Designing a nanobody against a helical face of BH2960

A leucine on a helical face of BH2960, a protein from Halalkalibacterium halodurans, lay at the centre of this site, where both CDR2 and CDR3 of the starting nanobody reached it. All structures and binding effects described here were computed, and none was measured.

Target sequence: MSQHFAMERQALRQLRKLRVEKRPESVLQSLYAQAILEYAIFAYRKKEIDEAIDQALEKRDQDAFMSLTNKRQVFIDEYKNGKIVEEQGHKLQLLFF

Starting nanobody: QVKLEESGGGLVQAGGSLRLSCAASERTFGDAVVAWFRQAPGAEREFVAVINWSYGVTYYADSVKGRFTISRDNAKVTVYLQMNNLKREDTAVYFCAVSRSGRFSISDEDFEYWGQGTQVTVSS

Folding the sequences together gives this model.
Amino acid sequence: MSQHFAMERQALRQLRKLRVEKRPESVLQSLYAQAILEYAIFAYRKKEIDEAIDQALEKRDQDAFMSLTNKRQVFIDEYKNGKIVEEQGHKLQLLFF
Amino acid sequence: QVKLEESGGGLVQAGGSLRLSCAASERTFGDAVVAWFRQAPGAEREFVAVINWSYGVTYYADSVKGRFTISRDNAKVTVYLQMNNLKREDTAVYFCAVSRSGRFSISDEDFEYWGQGTQVTVSS
């Protein structure tokens, strides 16, 4: 079971609530598209940072490793409280951890 | 000020293909979101496809999914829309649009910069 799947279920639950409240389908589609884009960007950035750290370890490049570890912490801090996407005043909270 | 130039439109038989291009005046789109919209005569403008320039993440309208592919060429600072298996219902003026706010949306209200459009006409 992956963290990616759990985060998507939280977003889907929020979208189902908006559908029960009969919000316009265009709003739901926009929020869903925004969520897909945000989760894809998160996954790409995480992979990029993790791969860079692995390369620094392979080269035994201590300065690069320390710099990249700091970058990874900044990345974690950027996402730890999630992100909010919005369409016409309707909000969807996205969780990544 | 982003200037967008669409090209590649034209007349095509149903079942055929076209590739649209959207070239920017800038050296890069950066973190922009680039979309294609279309408008048929007498209809509202509708979303077709979107790509995040930096990461290449895409999203499609249900009506074109599986037939259209949006892509990018970093070197040419150009976004493409490959349209396959064209139908008469695809007849419209196609617009390239850019949002630089970092907001990922399929609503035309969220796009600040628009091309002038290129006509696609699908005959039977």

Numbering runs sequentially along each chain, not by an antibody scheme. That leucine was the target's Leu37. In the nanobody's CDR2, Tyr55 lay against target Ile41, Tyr44 and Arg45, Val57 against Leu37 and Ala40, and Tyr59 against Tyr32, Ala33 and Ile36. In CDR3, Phe104 covered target Gln34 and Leu37, and Ile106 met Gln29 and Ser30. The nanobody's Arg103 and Asp110 faced a target strand carrying Glu86 and Glu87. Each nanobody mutant was made from, and compared with, the best design so far.

Mutant 1. N52L, S54A and Y55I altered CDR2, where Asn52 grazed target Ile41, Ser54 had no lasting contact, and Tyr55 lay on target Ile41, Tyr44 and Arg45. Predicted affinity fell sharply, and no reliable complex emerged. Losing the tyrosine's broad surface may have contributed, but the three effects could not be separated.

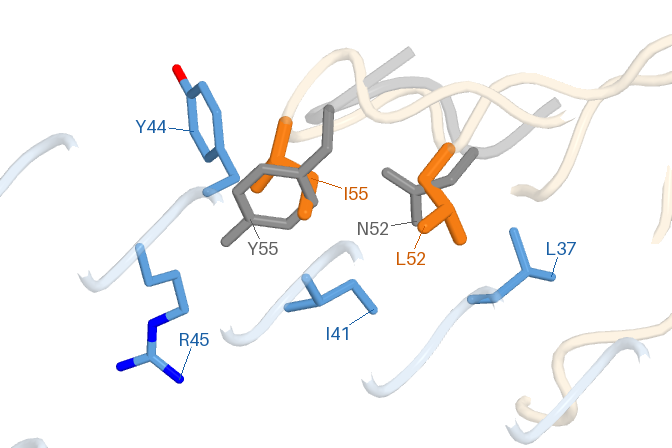
Y55I and N52L near target Leu37, Ile41, Tyr44 and Arg45, with old side chains gray, new ones orange and target residues blue. Each close-up shows one of several predicted models, with close polar atoms joined by dashes; the discussion ignores those that don't recur across predictions.

Mutant 2. Y55G, V57N and R103F replaced the same tyrosine, the valine on target Leu37 and Ala40, and the arginine that hydrogen-bonded to the target's Glu86 backbone and paired with Glu87. Predicted binding was greatly reduced, leaving the nanobody's placement uncertain. Removing nonpolar packing and a salt bridge together probably weakened its hold on both helix and strand.

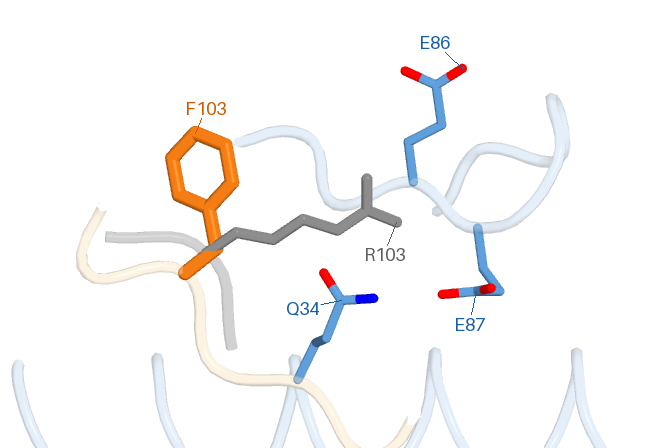
R103F laid onto the earlier design's pose, beside target Gln34, Glu86 and Glu87.

Mutant 3. Y55L and R103K exchanged the ring on target Ile41, Tyr44 and Arg45 and the arginine at the acidic strand. Predicted affinity rose, and both substitutions were carried forward. Leu55 kept target Ile41 and Tyr44 but not Arg45. Lys103 gave up the backbone hydrogen bond, retained the salt bridge to target Glu87 and leaned on Gln34. Preserving hydrophobicity at one position and charge at the other probably made the pair tolerable, though the source of the gain was unclear.

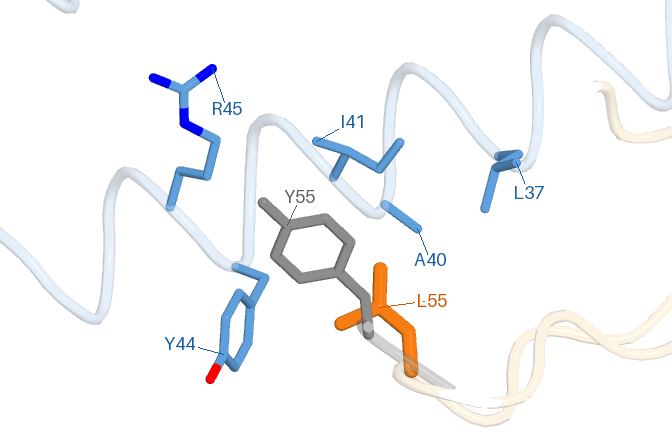
Y55L among target Leu37, Ala40, Ile41, Tyr44 and Arg45.

Mutant 4. Y59V, F104W and I106L reshaped the tyrosine on target Tyr32, Ala33 and Ile36, the phenylalanine now on Ala33 and Leu37, and the isoleucine on Gln29 and Ser30. A large fall in predicted affinity followed. All three replacements were hydrophobic, and there was no dependable structure to explain the loss.

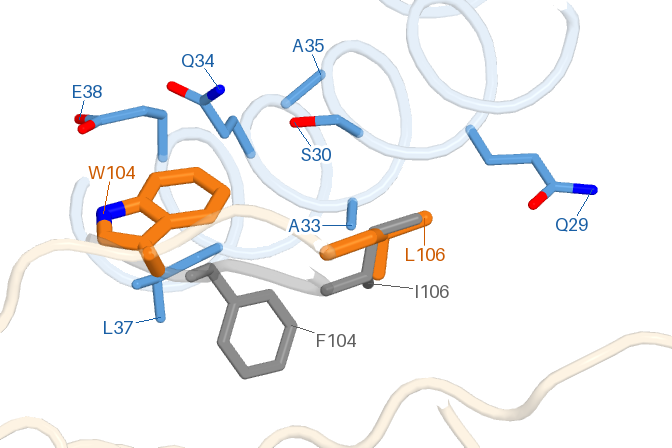
F104W and I106L laid onto the earlier design's pose, near target Gln29, Ser30, Ala33, Gln34 and Leu37.

Mutant 5. N52S shortened an asparagine that now rested on target Leu37, while F104Y added a hydroxyl to the ring over target Ala33 and Leu37. Predicted binding was much reduced, with no well-defined complex. Burying a hydroxyl without a partner could have been costly, as could thinning the packing around the leucine.

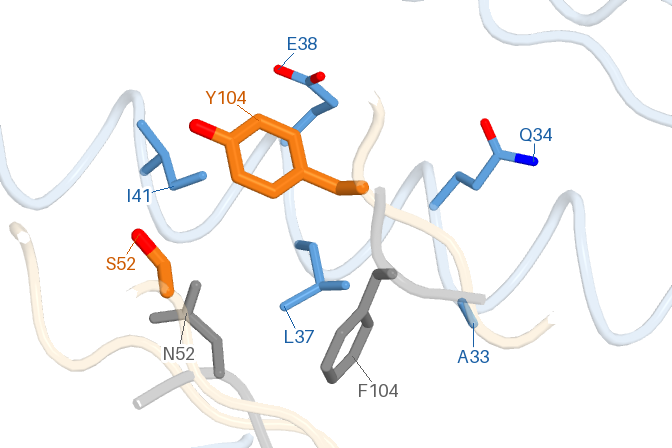
F104Y and N52S with target Ala33, Gln34, Leu37 and Ile41.

Mutant 6. G102F and F104K changed a CDR3 glycine that brushed target Leu37 and the phenylalanine on Ala33 and Leu37. Predicted affinity fell steeply, and the nanobody could not be placed reliably. A charged lysine would plausibly suit this nonpolar patch poorly, and replacing glycine may also have strained the loop.

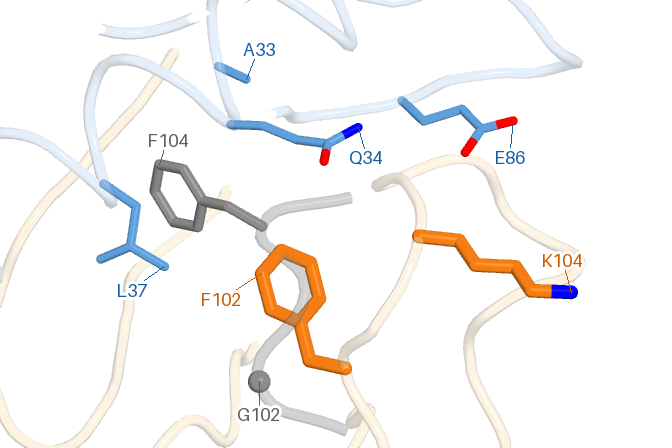
F104K and G102F laid onto the earlier design's pose, with target Ala33, Gln34, Leu37 and Glu86.

Mutant 7. L55Y, F104W and I106L replaced the leucine on target Ile41 and Tyr44, the phenylalanine on Ala33 and Leu37, and the isoleucine on Gln29 and Ser30. Predicted binding was greatly improved, making this the best design so far. The nanobody shifted, and Tyr55 regained target Arg45, now with a hydrogen bond. Trp104 spread over target Ala33, Gln34 and Leu37, Leu106 extended its reach to Ala33, and their backbones hydrogen-bonded to target Gln34 and Ser30, respectively. The nanobody's Val50 met target Leu37, while Asn52 left that leucine for target Ile41, which Val57 also reached. Lys103 lost target Gln34 and its salt bridge. A closer fit along the helix apparently outweighed those losses, though no single substitution could be credited.

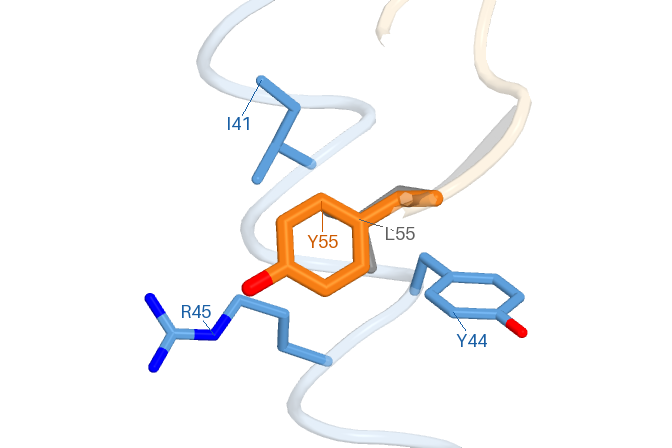
L55Y with target Ile41, Tyr44 and Arg45, the old binder laid onto the new pose.

Mutant 8. Y59V trimmed the tyrosine on target Ala33 and Ile36, and D110R reversed the charge of a CDR3 aspartate that had no steady partner. Predicted affinity rose, and both were kept. Val59 touched target Ala33, Ile36 and Leu37, although Val50 lost that leucine. Arg110 hydrogen-bonded to the target's Glu86 backbone, and the nanobody's Ser105 gained hydrogen bonds to target Ser30 and Glu87. A positive side chain probably suited the acidic strand better. All three substitutions of mutant 4 were now present, so their effect seemed to depend on having Tyr55, Arg110 or both alongside them.

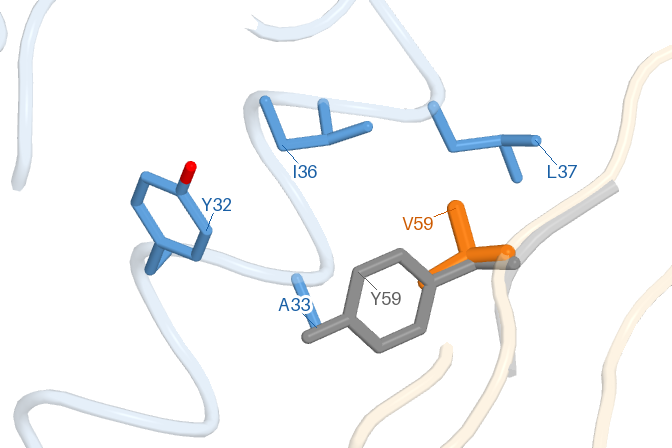
Y59V beside target Tyr32, Ala33, Ile36 and Leu37.

Mutant 9. N52D and Y55G altered the asparagine on target Ile41 and the tyrosine that covered Ile41 and Tyr44 and hydrogen-bonded to Arg45. Predicted binding was severely reduced, and no convincing arrangement was found. Glycine offered nothing in place of the ring, and a carboxylate beside an isoleucine may have added to the cost.

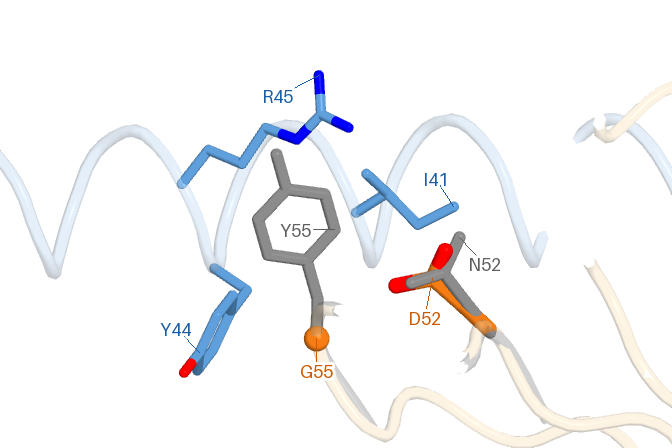
Y55G and N52D near target Ile41, Tyr44 and Arg45.

Mutant 10. N52Y and R110Y put tyrosines in place of the asparagine on target Ile41 and the arginine bonded to the Glu86 backbone. Predicted affinity fell. Tyr52 still lay on target Ile41, but Tyr110 found no stable partner. The hydrogen bonds from Tyr55, Trp104 and Ser105 to target Arg45, Gln34 and Ser30 also disappeared, suggesting that added bulk or the lost strand contact had loosened the wider interface.

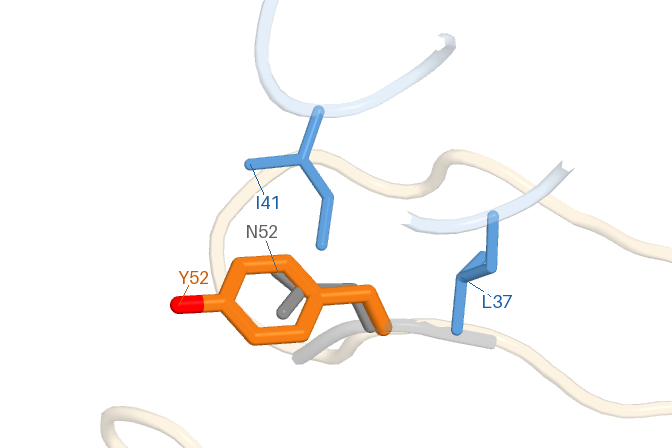
N52Y beside target Leu37 and Ile41.

Mutant 11. N52Y, T58I and R110N changed those same two residues and a CDR2 threonine that skimmed target Leu37. The reduction in predicted binding was large. Tyr52 stayed on target Ile41, Ile58 only brushed target Gln3, and Asn110 held nothing. The nanobody moved, with Tyr55 switching its hydrogen bond from target Arg45 to Glu48, Val57 leaving target Ile41, and Trp104 losing its bond to target Gln34. Asparagine may have been too short to reach the strand, though the CDR2 changes could also have mattered.

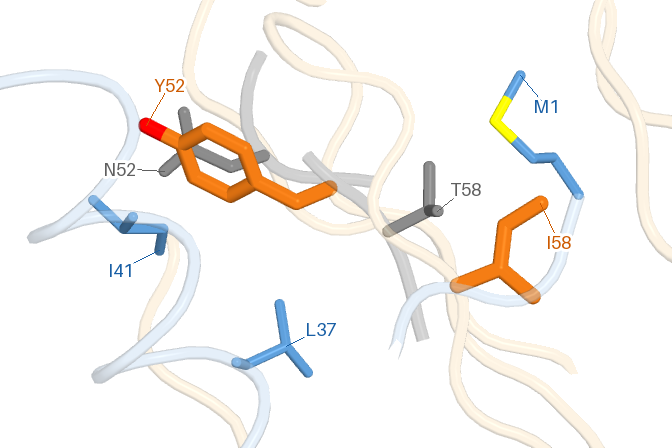
N52Y and T58I with target Met1, Leu37 and Ile41.

Mutant 12. W104T and R110T placed threonines where tryptophan had covered target Ala33, Gln34 and Leu37 and arginine had reached Glu86. Predicted affinity fell markedly. In a shifted complex, Thr104 touched target Leu37 and hydrogen-bonded to Glu38, while Thr110 was disengaged. Hydrogen bonds from Tyr55 and Ser105 to the helix were lost, and the nanobody's Asp62 approached the like-charged target Glu25. The new polar contact apparently could not repay the missing ring and strand contact.

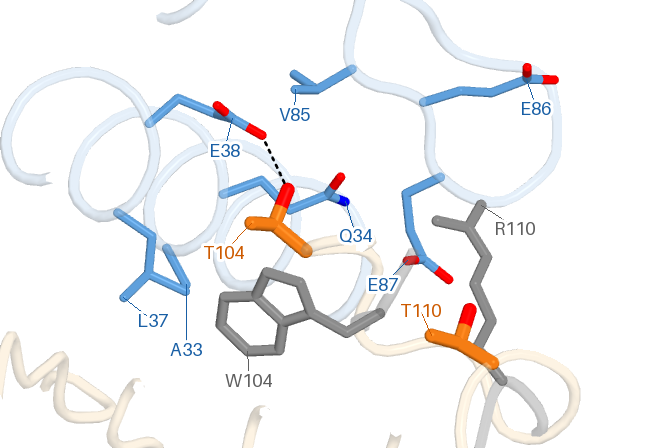
W104T and R110T with target Ala33, Gln34, Leu37, Glu38, Glu86 and Glu87.

Mutant 13. T58Y and W104S replaced the threonine at the edge of target Leu37 and the tryptophan over Ala33, Gln34 and Leu37. Predicted binding was strongly reduced. Both new residues merely grazed the target, the nanobody was displaced, and Tyr55 and Ser105 lost their hydrogen bonds. Since position 58 remained peripheral, the missing indole was the likelier cause.

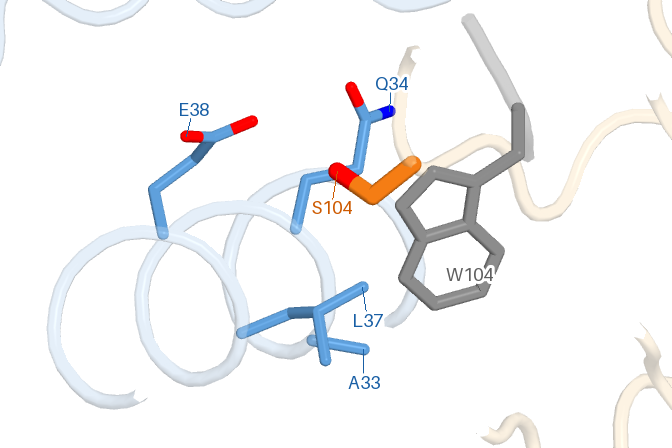
W104S beside target Ala33, Gln34, Leu37 and Glu38.

Mutant 14. V59T and S107G changed the valine on target Ala33, Ile36 and Leu37 and a CDR3 serine in faint contact with target Glu87. Predicted affinity fell a long way. The nanobody repositioned, and although Val50 regained target Leu37, Thr59 kept only Ala33. Threonine resembles valine in shape, so its hydroxyl may have been unwelcome on this nonpolar patch, but glycine could also have slackened CDR3.

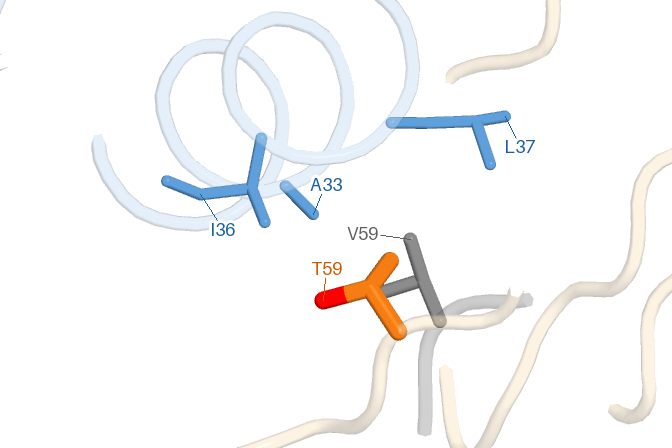
V59T with target Ala33, Ile36 and Leu37.

Mutant 15. Y55L, V59Y and W104V altered the tyrosine on target Ile41, Tyr44 and Arg45 and the valine and tryptophan that shared Ala33 and Leu37. Predicted binding was heavily reduced, without a trustworthy structure. Leu55 and Tyr59 had coexisted in mutant 3, which cast suspicion on the small Val104, although the surroundings had since changed.

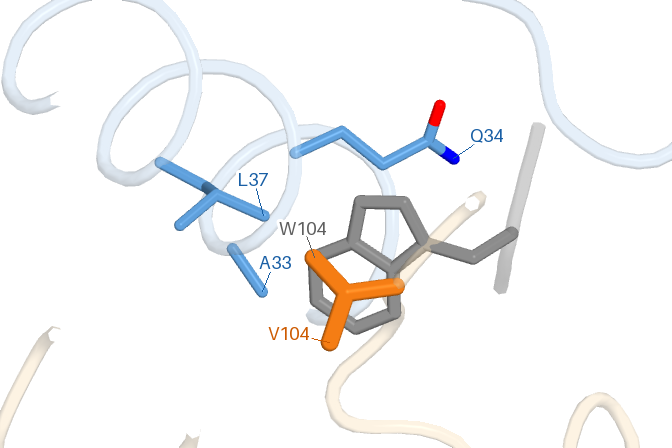
W104V near target Ala33, Gln34 and Leu37.

Mutant 16. W104H and S105A replaced the tryptophan on target Ala33, Gln34 and Leu37 and the serine bridging Ser30 and Glu87. There was a sharp fall in predicted affinity. His104 lay on target Leu37 and Glu38, Ala105 made only glancing contacts, and Tyr55 lost its bond to target Arg45. The smaller, more polar ring probably covered the helix less well, while alanine lacked the hydroxyl that had linked helix and strand.

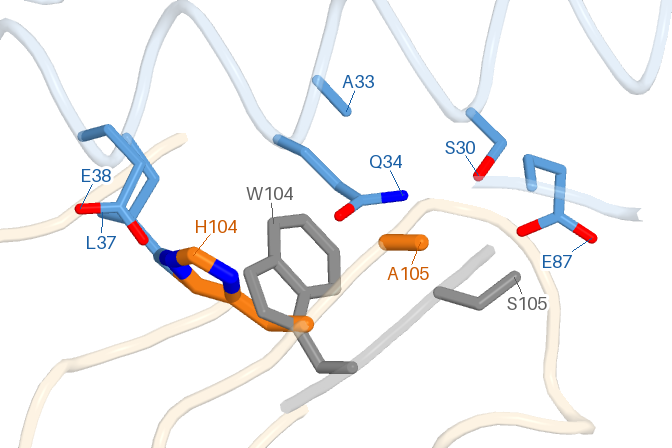
W104H and S105A among target Ser30, Ala33, Gln34, Leu37, Glu38 and Glu87.

Mutant 17. Y55W and L106G changed opposite ends of the interface, the tyrosine on target Ile41, Tyr44 and Arg45 and the leucine on Gln29, Ser30 and Ala33. Predicted binding was greatly reduced. The nanobody shifted, and Trp55 retained packing on target Ile41 and Arg45 but lost Tyr44 and the hydrogen bond. Gly106 made no lasting contact, and Ser105 released target Ser30. Both ends had probably loosened, despite the larger ring.

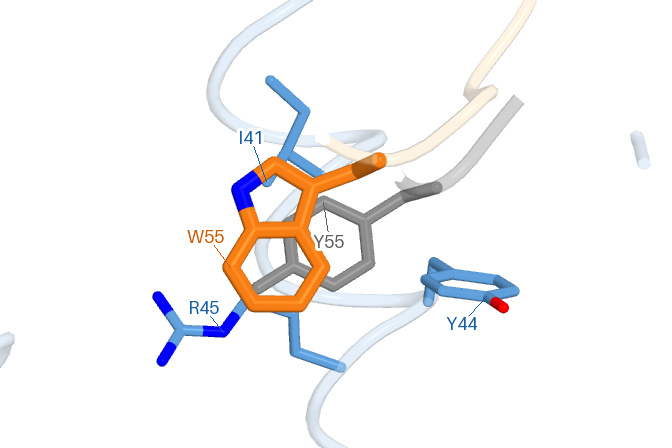
Y55W beside target Ile41, Tyr44 and Arg45.

Mutant 18. T28L, W104V and R110S replaced a CDR1 threonine with no regular target contact, the tryptophan over target Ala33, Gln34 and Leu37, and the arginine at Glu86. Predicted affinity fell steeply. In an altered orientation, Val104 kept the backbone hydrogen bond to target Gln34 but none of the packing, and neither Leu28 nor Ser110 engaged. Val57 also left target Tyr44, and Ser105 lost target Ser30. The backbone bond at 104 seemed insufficient without the surrounding side-chain contacts.

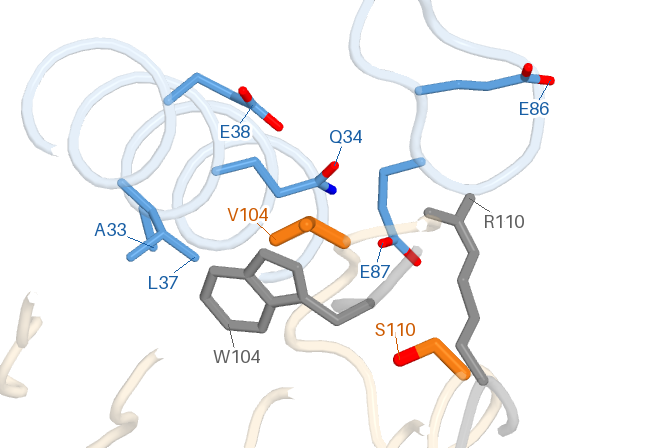
W104V and R110S with target Ala33, Gln34, Leu37, Glu86 and Glu87.

Mutant 19. N52W and T58I enlarged the asparagine on target Ile41 and the threonine bordering Leu37. Predicted binding was much reduced, and the binding mode was unresolved. Tryptophan may have crowded CDR2, consistent with the Tyr52 mutants, but position 52 was never changed alone.

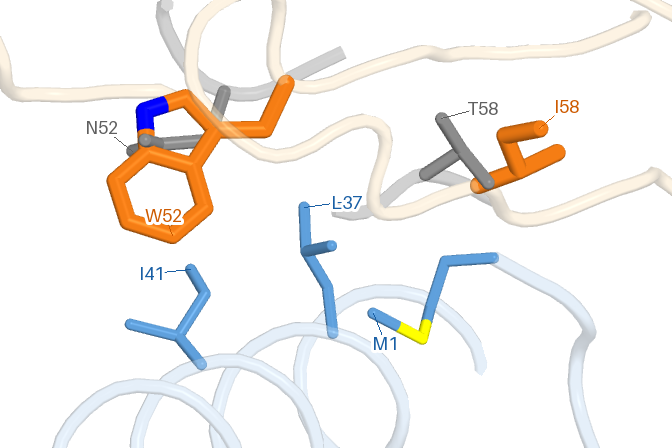
N52W and T58I near target Met1, Leu37 and Ile41.

The best design overall was mutant 8, which differed from the start by Y59V, R103K, F104W, I106L and D110R, with position 55 restored to tyrosine. Its predicted binding was greatly improved over the starting nanobody, and its interface was modelled with confidence.

Final nanobody: QVKLEESGGGLVQAGGSLRLSCAASERTFGDAVVAWFRQAPGAEREFVAVINWSYGVTVYADSVKGRFTISRDNAKVTVYLQMNNLKREDTAVYFCAVSRSGKWSLSDERFEYWGQGTQVTVSS

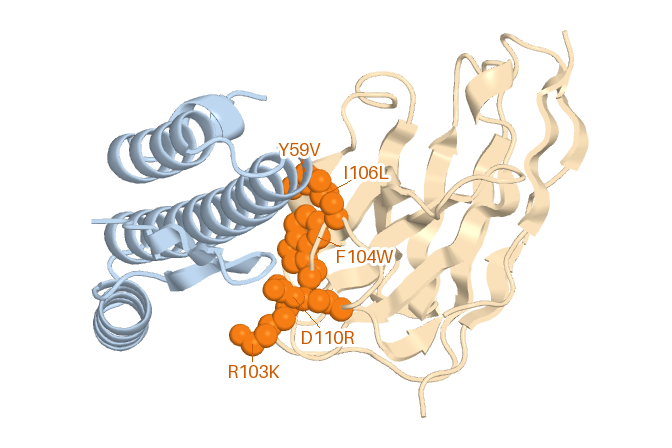
The whole final complex, with the target pale blue, the binder pale orange and side chains that differ from the start as orange spheres.

The predictions favored a binder that covered the nonpolar stripe around target Leu37 and added hydrogen bonds along its edges. In CDR3, that meant tryptophan at 104 over target Ala33, Gln34 and Leu37, and leucine at 106 against Gln29, Ser30 and Ala33. In CDR2, it meant compact hydrophobic valines at 57 and 59, a modest asparagine at 52, and tyrosine at 55 to cover target Ile41 and Tyr44 while bonding to Arg45. Toward the target's acidic strand, the preferred residues were a serine at 105 for Glu87 and a long, positive arginine at 110 for the Glu86 backbone, whereas the salt bridge from 103 appeared dispensable.

The predictions disfavored mutants with small or polar replacements at 104, glycine at 55 or 106, polar residues at 57 or 59, bulky rings at 52, or neutral replacements for Arg110. These substitutions always came in groups, and one group that fared badly later formed part of the best design, so the preferences were best read as a combination.